# Fitting a helical minibinder to PTS glucose transporter subunit IIA

A surface that mixes greasy and charged side chains poses a double problem: a binder must cover the nonpolar patches while leaving nearby polar groups with partners or water. Such a surface was the site here, on PTS glucose transporter subunit IIA from Psychrosphaera. Structures and outcomes alike came from computational prediction, and none was measured.

Target sequence: MIGQSSKIEFKQGSTVTGVQIPAPISGKVSRISCPLVNQLGCGVSITPTTSQVTAPFNAHVIAIDISIGQIVLQAKNKLKLAIQLPFEYKQNLGLGIKILVKLGQAVTLDQPLMELNLYKMSHNSTPTHLYIFWLNAQTIKRIVVPRTHVEHGADPLFTLVTE

Starting binder: MTKEEIEKELYQELQKEAEKLKEEVKKEGKVDMKKLEEVAKKILEKLDKLYEKYPEELKKEFEEAAEEIRESILRQLYRLLFKYGKDLKN

The two are predicted to dock like this:
């Protein structure tokens, strides 16, 4: 199965058993609105209420693409998580974000990855959301999104069901 | 065949669609989301068809290679969206 978006379920209040992935930033959780990103991966859009994106698990930074505002983390189990700015941000790259890590760097849970300037993002009519999505979910049976709002340090963003 | 050999074949087969689009987009100076979505779907469908043709004993290597190629090609398409894409409100 090459396409991935059909594996995600938005189930408020779900208690499904699986691997919980902490929220890397606080905010409102919604479906990804970009069709290309939905074909590239499987995940969510977050409208952030805090300014710092952190690592949701121990990983290596395997890609940084400043030209599209992307960081990709790979966990030890080979799962890849992308953190991506919406394409409408194209005219504001470098004005409202700071990348805090380097390609190849090992990062640990809660380590800062990216700093957002929410004031500049909203003031310049730049979309105030970001995409957080899995690039290689073929080994995952289902990805459950149990909340419509998450707090970093308190809430899971994903529950990965392997069975 | 090895994963690397499969990757090379998949790149040769699939990169043509991406390059054709890149040339078209550079000429026009813009691209819309529908066009990118169409090309992405075409590439993914082609990967599915190629998967079906591979011998069973190579399908694990194919899936590993296809994962890397899919990510690379689709990232190339996203770069086009970022550089040449129109705002969705327009």
């Amino acid at each position: 199965m090459i396409g991935q978006s059909s594996k995600i379920e938005f189930k408020q209040g779900s208690t499904v058993t699986g691997v919980q992935i902490p929220a890397p930033i606080s905010g409102k959780v919604s479906r990804i609105s970009c069709p290309l990103v939905n074909q590239l991966g499987c995940g969510v859009s977050i409208t952030p209420t805090t300014s710092q994106v952190t690592a949701p698990f121990n990983a290596h930074v395997i890609a940084i693409d400043i030209s599209i505002g992307q960081i990709v983390l790979q966990a030890k189990n080979k799962l890849k998580l992308a953190i991506q700015l919406p394409f409408e941000y194209k005219q504001n790259l470098g004005l409202g974000i700071k990348i805090l890590v380097k390609l190849g760097q090992a990062v640990t849970l809660d380590q800062p990855l990216m700093e957002l300037n929410l004031y500049k993002m909203s003031h310049n009519s730049t979309p105030t959301h970001l995409y957080i999505f899995w690039l290689n979910a073929q080994t995952i049976k289902r990805i459950v999104v149990p909340r419509t709002h998450v707090e970093h340090g308190a809430d899971p963003l994903f529950t990965l069901v392997t069975e | 065949m090895t994963k690397e050999e499969i990757e090379k074949e998949l790149y040769q087969e699939l990169q043509k669609e991406a390059e054709k689009l890149k040339e078209e987009v550079k000429k026009e100076g813009k691209v819309d989301m529908k066009k990118l979505e169409e090309v992405a779907k075409k590439i993914l469908e082609k990967l599915d068809k190629l998967y079906e043709k591979y011998p069973e004993e190579l399908k694990k290597e194919f899936e590993e290679a296809a994962e890397e190629i899919r990510e690379s090609i689709l990232r190339q398409l996203y770069r086009l969206l970022f550089k040449y894409g129109k705002d969705l409100k327009n």

The 90-residue binder initially rested helix 2 against target I2, C34 and P35. Helix 3 lay across target L36, L40, I68 and F87 and formed salt bridges to target D65 and K80. Each variant was built on, and compared with, the incumbent, the best design so far.

## 1. L81→R

L81→R was predicted to impair binding severely. In helix 3, leucine had rested against target F87; with arginine, the complex could not be modelled reliably. A long, charged side chain probably suited this nonpolar contact poorly.

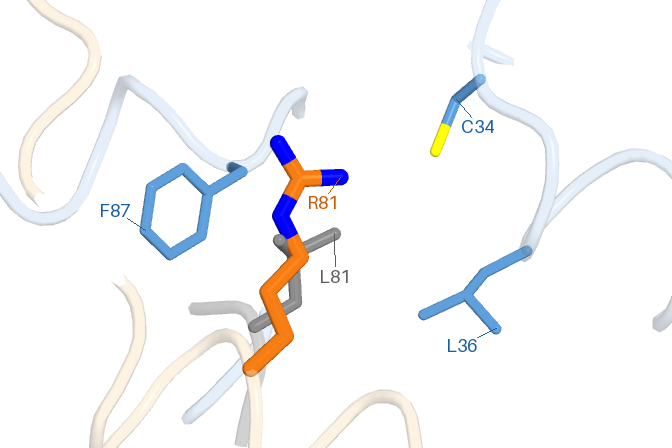
L81→R near target C34, L36 and F87, with the old side chain gray, the new one orange and target residues blue. In every panel, a dashed line is a polar contact in that particular model; a bond that most other predictions lack is treated as absent in the text.

## 2. Y11→K and L88→I

With Y11→K and L88→I, predicted affinity increased, and both edits were carried forward. Neither position, in helix 1 and a loop respectively, touched the target consistently before or after. Elsewhere, binder E63 and A66 gained contact with target I2, and binder L74 with target L36. The effect was presumably indirect and could not be assigned to either edit.

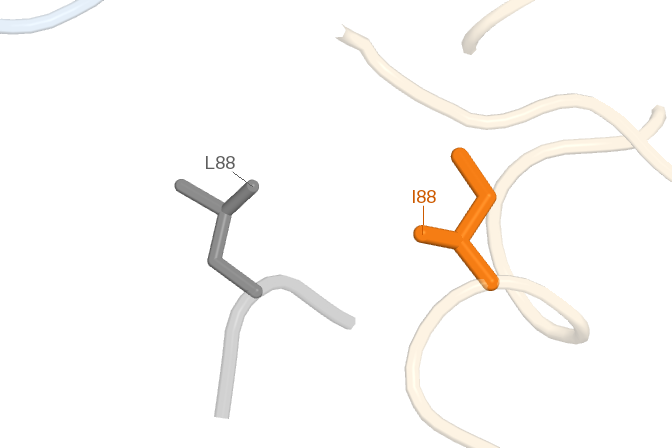
L88→I, with the old binder overlaid on the new pose and no target residue near enough to draw.

## 3. L47→E and L81→F

Predicted binding was much weaker with L47→E and L81→F. Position 47, in helix 2, went from grazing target I2 to grazing target M1. Phenylalanine still met target F87, but binder A66, R79 and F82 lost packing against target I2, I68 and P86, respectively. Either the new charge or the larger ring could have disturbed the fit.

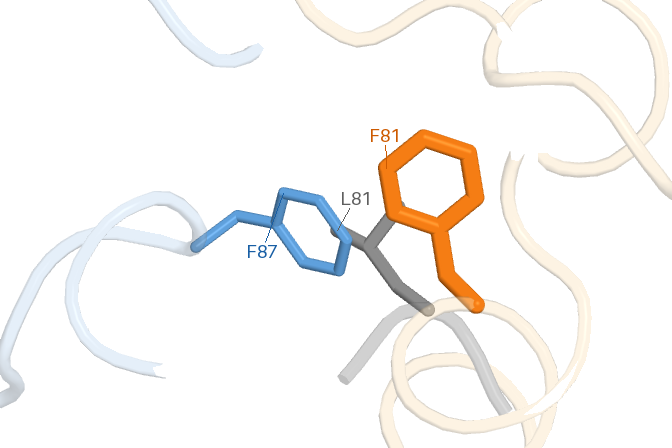
L81→F beside target F87.

## 4. L81→G

L81→G was expected to hurt considerably. Glycine scarcely reached target F87, while binder M33 shifted toward that ring and away from target C34 and P35. Removing leucine probably left a gap, and glycine also tends to destabilize helices.

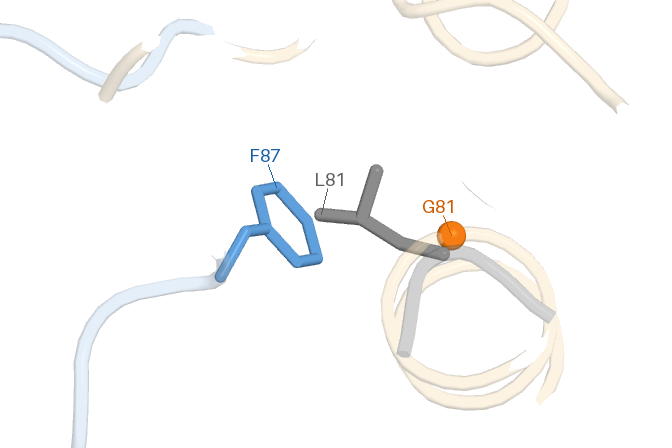
L81→G beside target F87.

## 5. E63→M

E63→M left predicted affinity essentially unchanged and was not kept. Both side chains lay against target I2 from helix 3, so the greasier one offered no evident advantage. Binder R75 gained a salt bridge to target D65, while binder L74 lost contact with target L36.

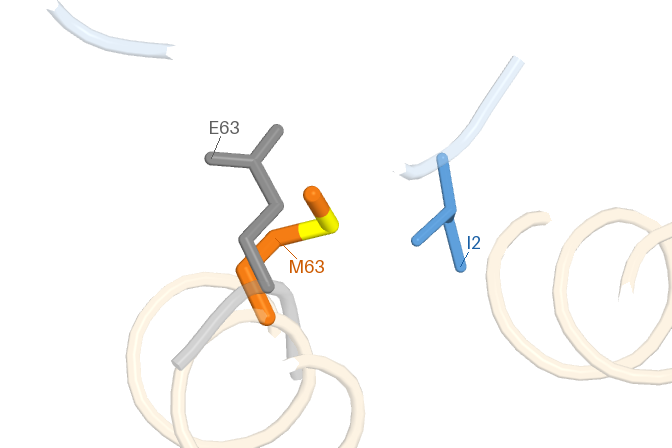
E63→M beside target I2.

## 6. L36→Y and A40→L

Together, binder edits L36→Y and A40→L sharply decreased predicted affinity. In helix 2, the original leucine had brushed target L36, and the alanine target L36, Q39 and L40. The variant had no dependable docking arrangement. Enlarging both side chains may have crowded the target's helix.

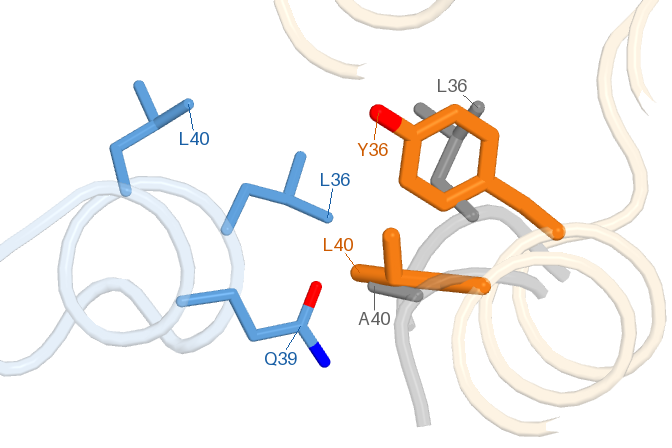
Binder edits A40→L and L36→Y near target L36, Q39 and L40.

## 7. M33→W and R79→I

M33→W with R79→I was predicted to impair binding greatly. M33 had covered target C34 and P35, while R79 had paired with target D65 and leaned on target I68. The new complex could not be placed with confidence. Tryptophan is bulkier than methionine and isoleucine cannot form a salt bridge, so either might have been responsible.

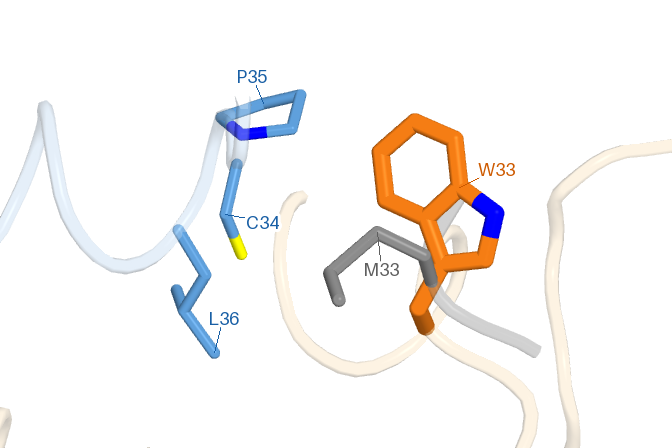
M33→W near target C34, P35 and L36.

## 8. G85→K

After G85→K, predicted binding was far weaker. This loop glycine had lightly touched target F87 and K90, whereas lysine made no persistent contact. Binder R70 gained hydrogen bonds to the target backbone, but binder M33, L74 and L77 lost nonpolar contacts. The loop may have needed glycine's conformational freedom, or lysine may have been repelled by target K90.

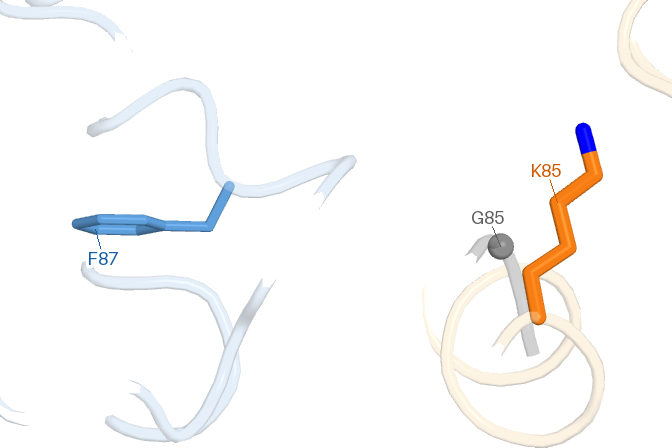
G85→K near target F87.

## 9. L47→A and R79→E

Predicted affinity fell steeply with L47→A and R79→E, and no reliable bound structure emerged. Alanine shortened a side chain that had skimmed target I2. Glutamate put a negative charge where arginine had paired with target D65. Repulsion was a plausible cause, although the edits were not separated.

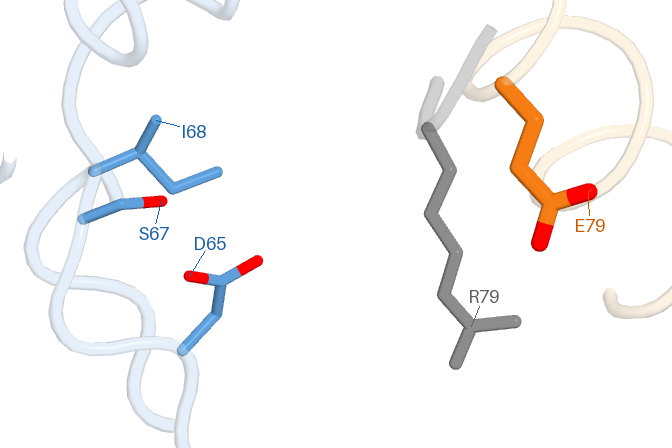
R79→E near target D65, S67 and I68.

## 10. R70→L and Y78→F

R70→L and Y78→F were predicted to improve binding, and this variant became the incumbent. In helix 3, arginine had grazed target I2, G3 and Q138; leucine grazed target I2 and L40. Phenylalanine kept tyrosine's contacts with target V37, I68 and Q84 and added target C34 and L36. Binder E67 also gained a hydrogen bond to target Q138, though some packing on target I2 and I68 was lost. Shedding polar groups near greasy residues may have helped, but neither edit was tested alone.

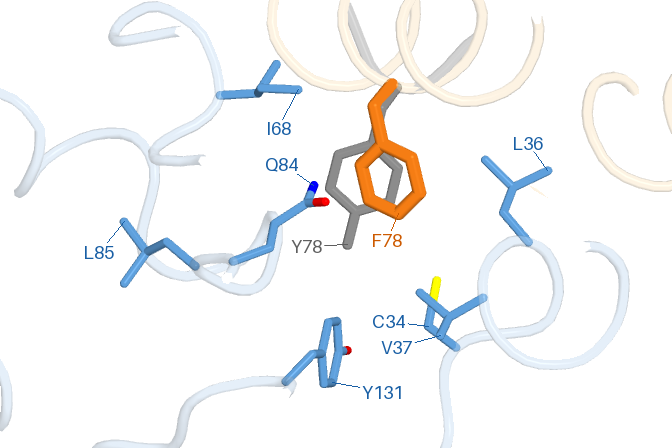
Y78→F among target C34, L36, V37, I68, Q84, L85 and Y131.

## 11. F78→V and L81→F

The pair F78→V and L81→F was expected to hurt badly. Valine gave up the ring's broad contacts and met target F133 instead, while F81 touched target C34 in place of F87. The salt bridge from binder E68 to target K80 also disappeared. Extra bulk at position 81 apparently could not replace the ring at 78.

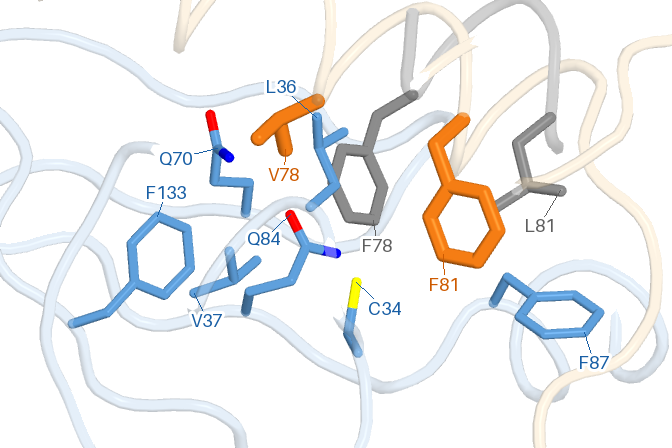
F78→V and L81→F near target C34, L36, V37, Q70, Q84, F87 and F133.

## 12. M33→Q and E67→R

With M33→Q and E67→R, predicted binding weakened greatly and the binder's placement became uncertain. Methionine had lain against target P35, and glutamate had hydrogen-bonded to target N136 and Q138. Glutamine made a nonpolar contact polar, while arginine cannot accept hydrogen bonds as a carboxylate does; both could have contributed.

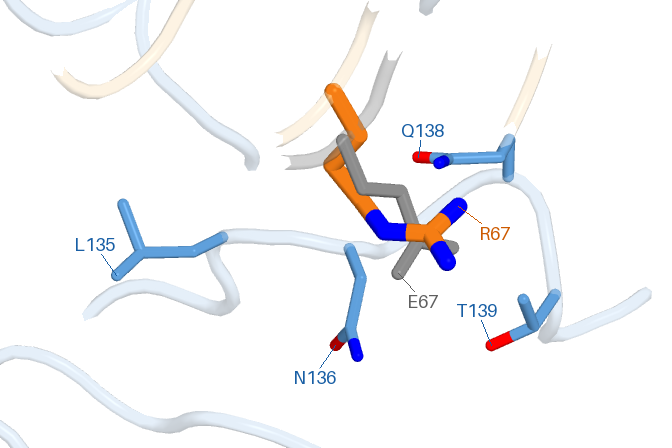
E67→R near target L135, N136, Q138 and T139.

## 13. E71→N and L81→K

E71→N and L81→K brought a large decrease in predicted affinity, leaving no trustworthy model of the complex. E71 had formed a salt bridge to target K80 and rested on target L135; asparagine is shorter and neutral. Lysine put a charge where leucine had met target F87, echoing L81→R, so the loss of the salt bridge could not be judged separately.

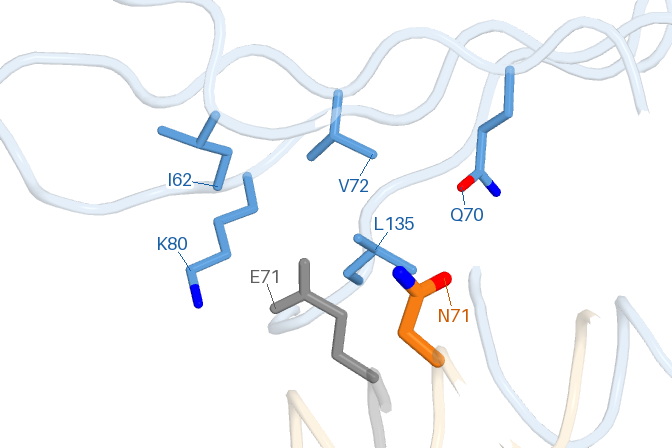
E71→N near target I62, Q70, V72, K80 and L135.

## 14. A18→Q and E67→K

Predicted binding was weaker with A18→Q and E67→K. Position 18, in helix 1, had no regular target contact in either form. Lysine still touched target Q138 but lost glutamate's hydrogen bonds to target N136 and Q138. That made position 67 the likelier cause, though an indirect effect of Q18 remained possible.

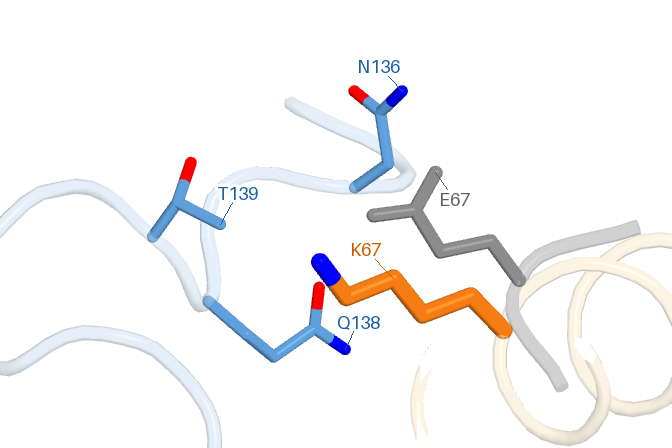
E67→K near target N136, Q138 and T139.

## 15. F78→S and F82→V

F78→S with F82→V was predicted to impair binding heavily. Serine left the patch around target V37 and I68 and contacted target F87. F82 had spanned target I68, P86, F87, K90 and L93, whereas valine only brushed F87. Binder R79 also lost its salt bridge to target D65. The small side chains probably covered too little nonpolar surface.

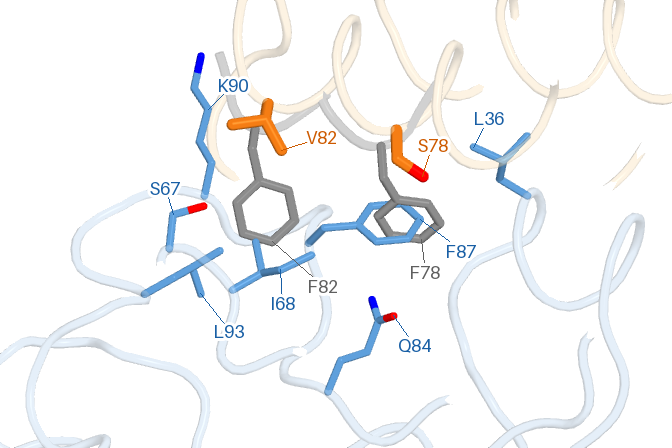
F82→V and F78→S near target L36, S67, I68, Q84, F87, K90 and L93.

## 16. I73→A

I73→A increased predicted affinity and was kept. Neither side chain at this helix 3 position made sustained target contact. Binder A40 gained packing on target L40, as did binder R79 on target I68, and binder E37 exchanged a backbone hydrogen bond to target Q39 for a side-chain one. A smaller, helix-favoring residue may have let the helices settle differently, but the contacts did not establish why.

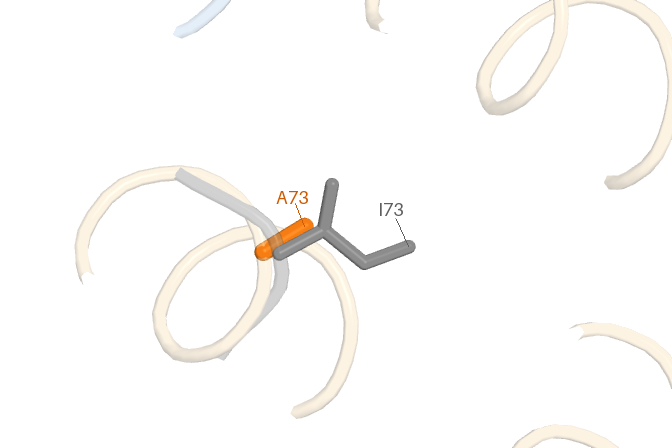
I73→A, with no target residue near enough to draw.

## What the predictions favor

The best design carried Y11→K, L88→I, R70→L, Y78→F and I73→A. Its predicted binding was much stronger than the starting design's, and its interface was modelled with confidence.

Final binder: MTKEEIEKELKQELQKEAEKLKEEVKKEGKVDMKKLEEVAKKILEKLDKLYEKYPEELKKEFEEAAEEILESALRQLFRLLFKYGKDIKN

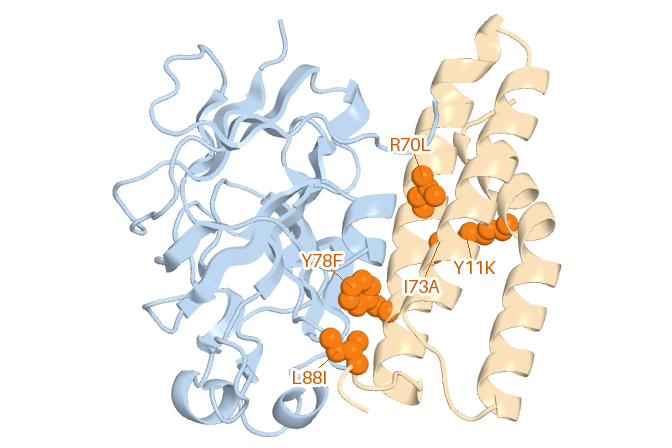
The final complex, with the target pale blue, the binder pale orange and side chains changed from the start shown as orange spheres.

The predictions favored a nonpolar core on helix 3: F78 against target V37, I68 and Q84, F82 against target I68, F87 and their neighbors, and L81 against target F87. Binder L74 and L77 extended this core over target L36, and binder M33 covered target C34 and P35.

Around the core, they favored complementary polar groups: binder R79 opposite target D65, E68 and E71 opposite target K80, and E67 beside target N136 and Q138. Evidence for these side chains came from modelled contacts and paired edits, so their individual contributions remained uncertain.

The clearest things to avoid were arginine or glycine at binder position 81 and lysine at 85. Paired edits also argued against phenylalanine or lysine at 81, shrinking the rings at 78 and 82, reversing the charge at 67 or 79, and enlarging 36 and 40 together. Positions off the interface deserved attention too, since alanine at 73 improved predicted binding without a steady target contact of its own.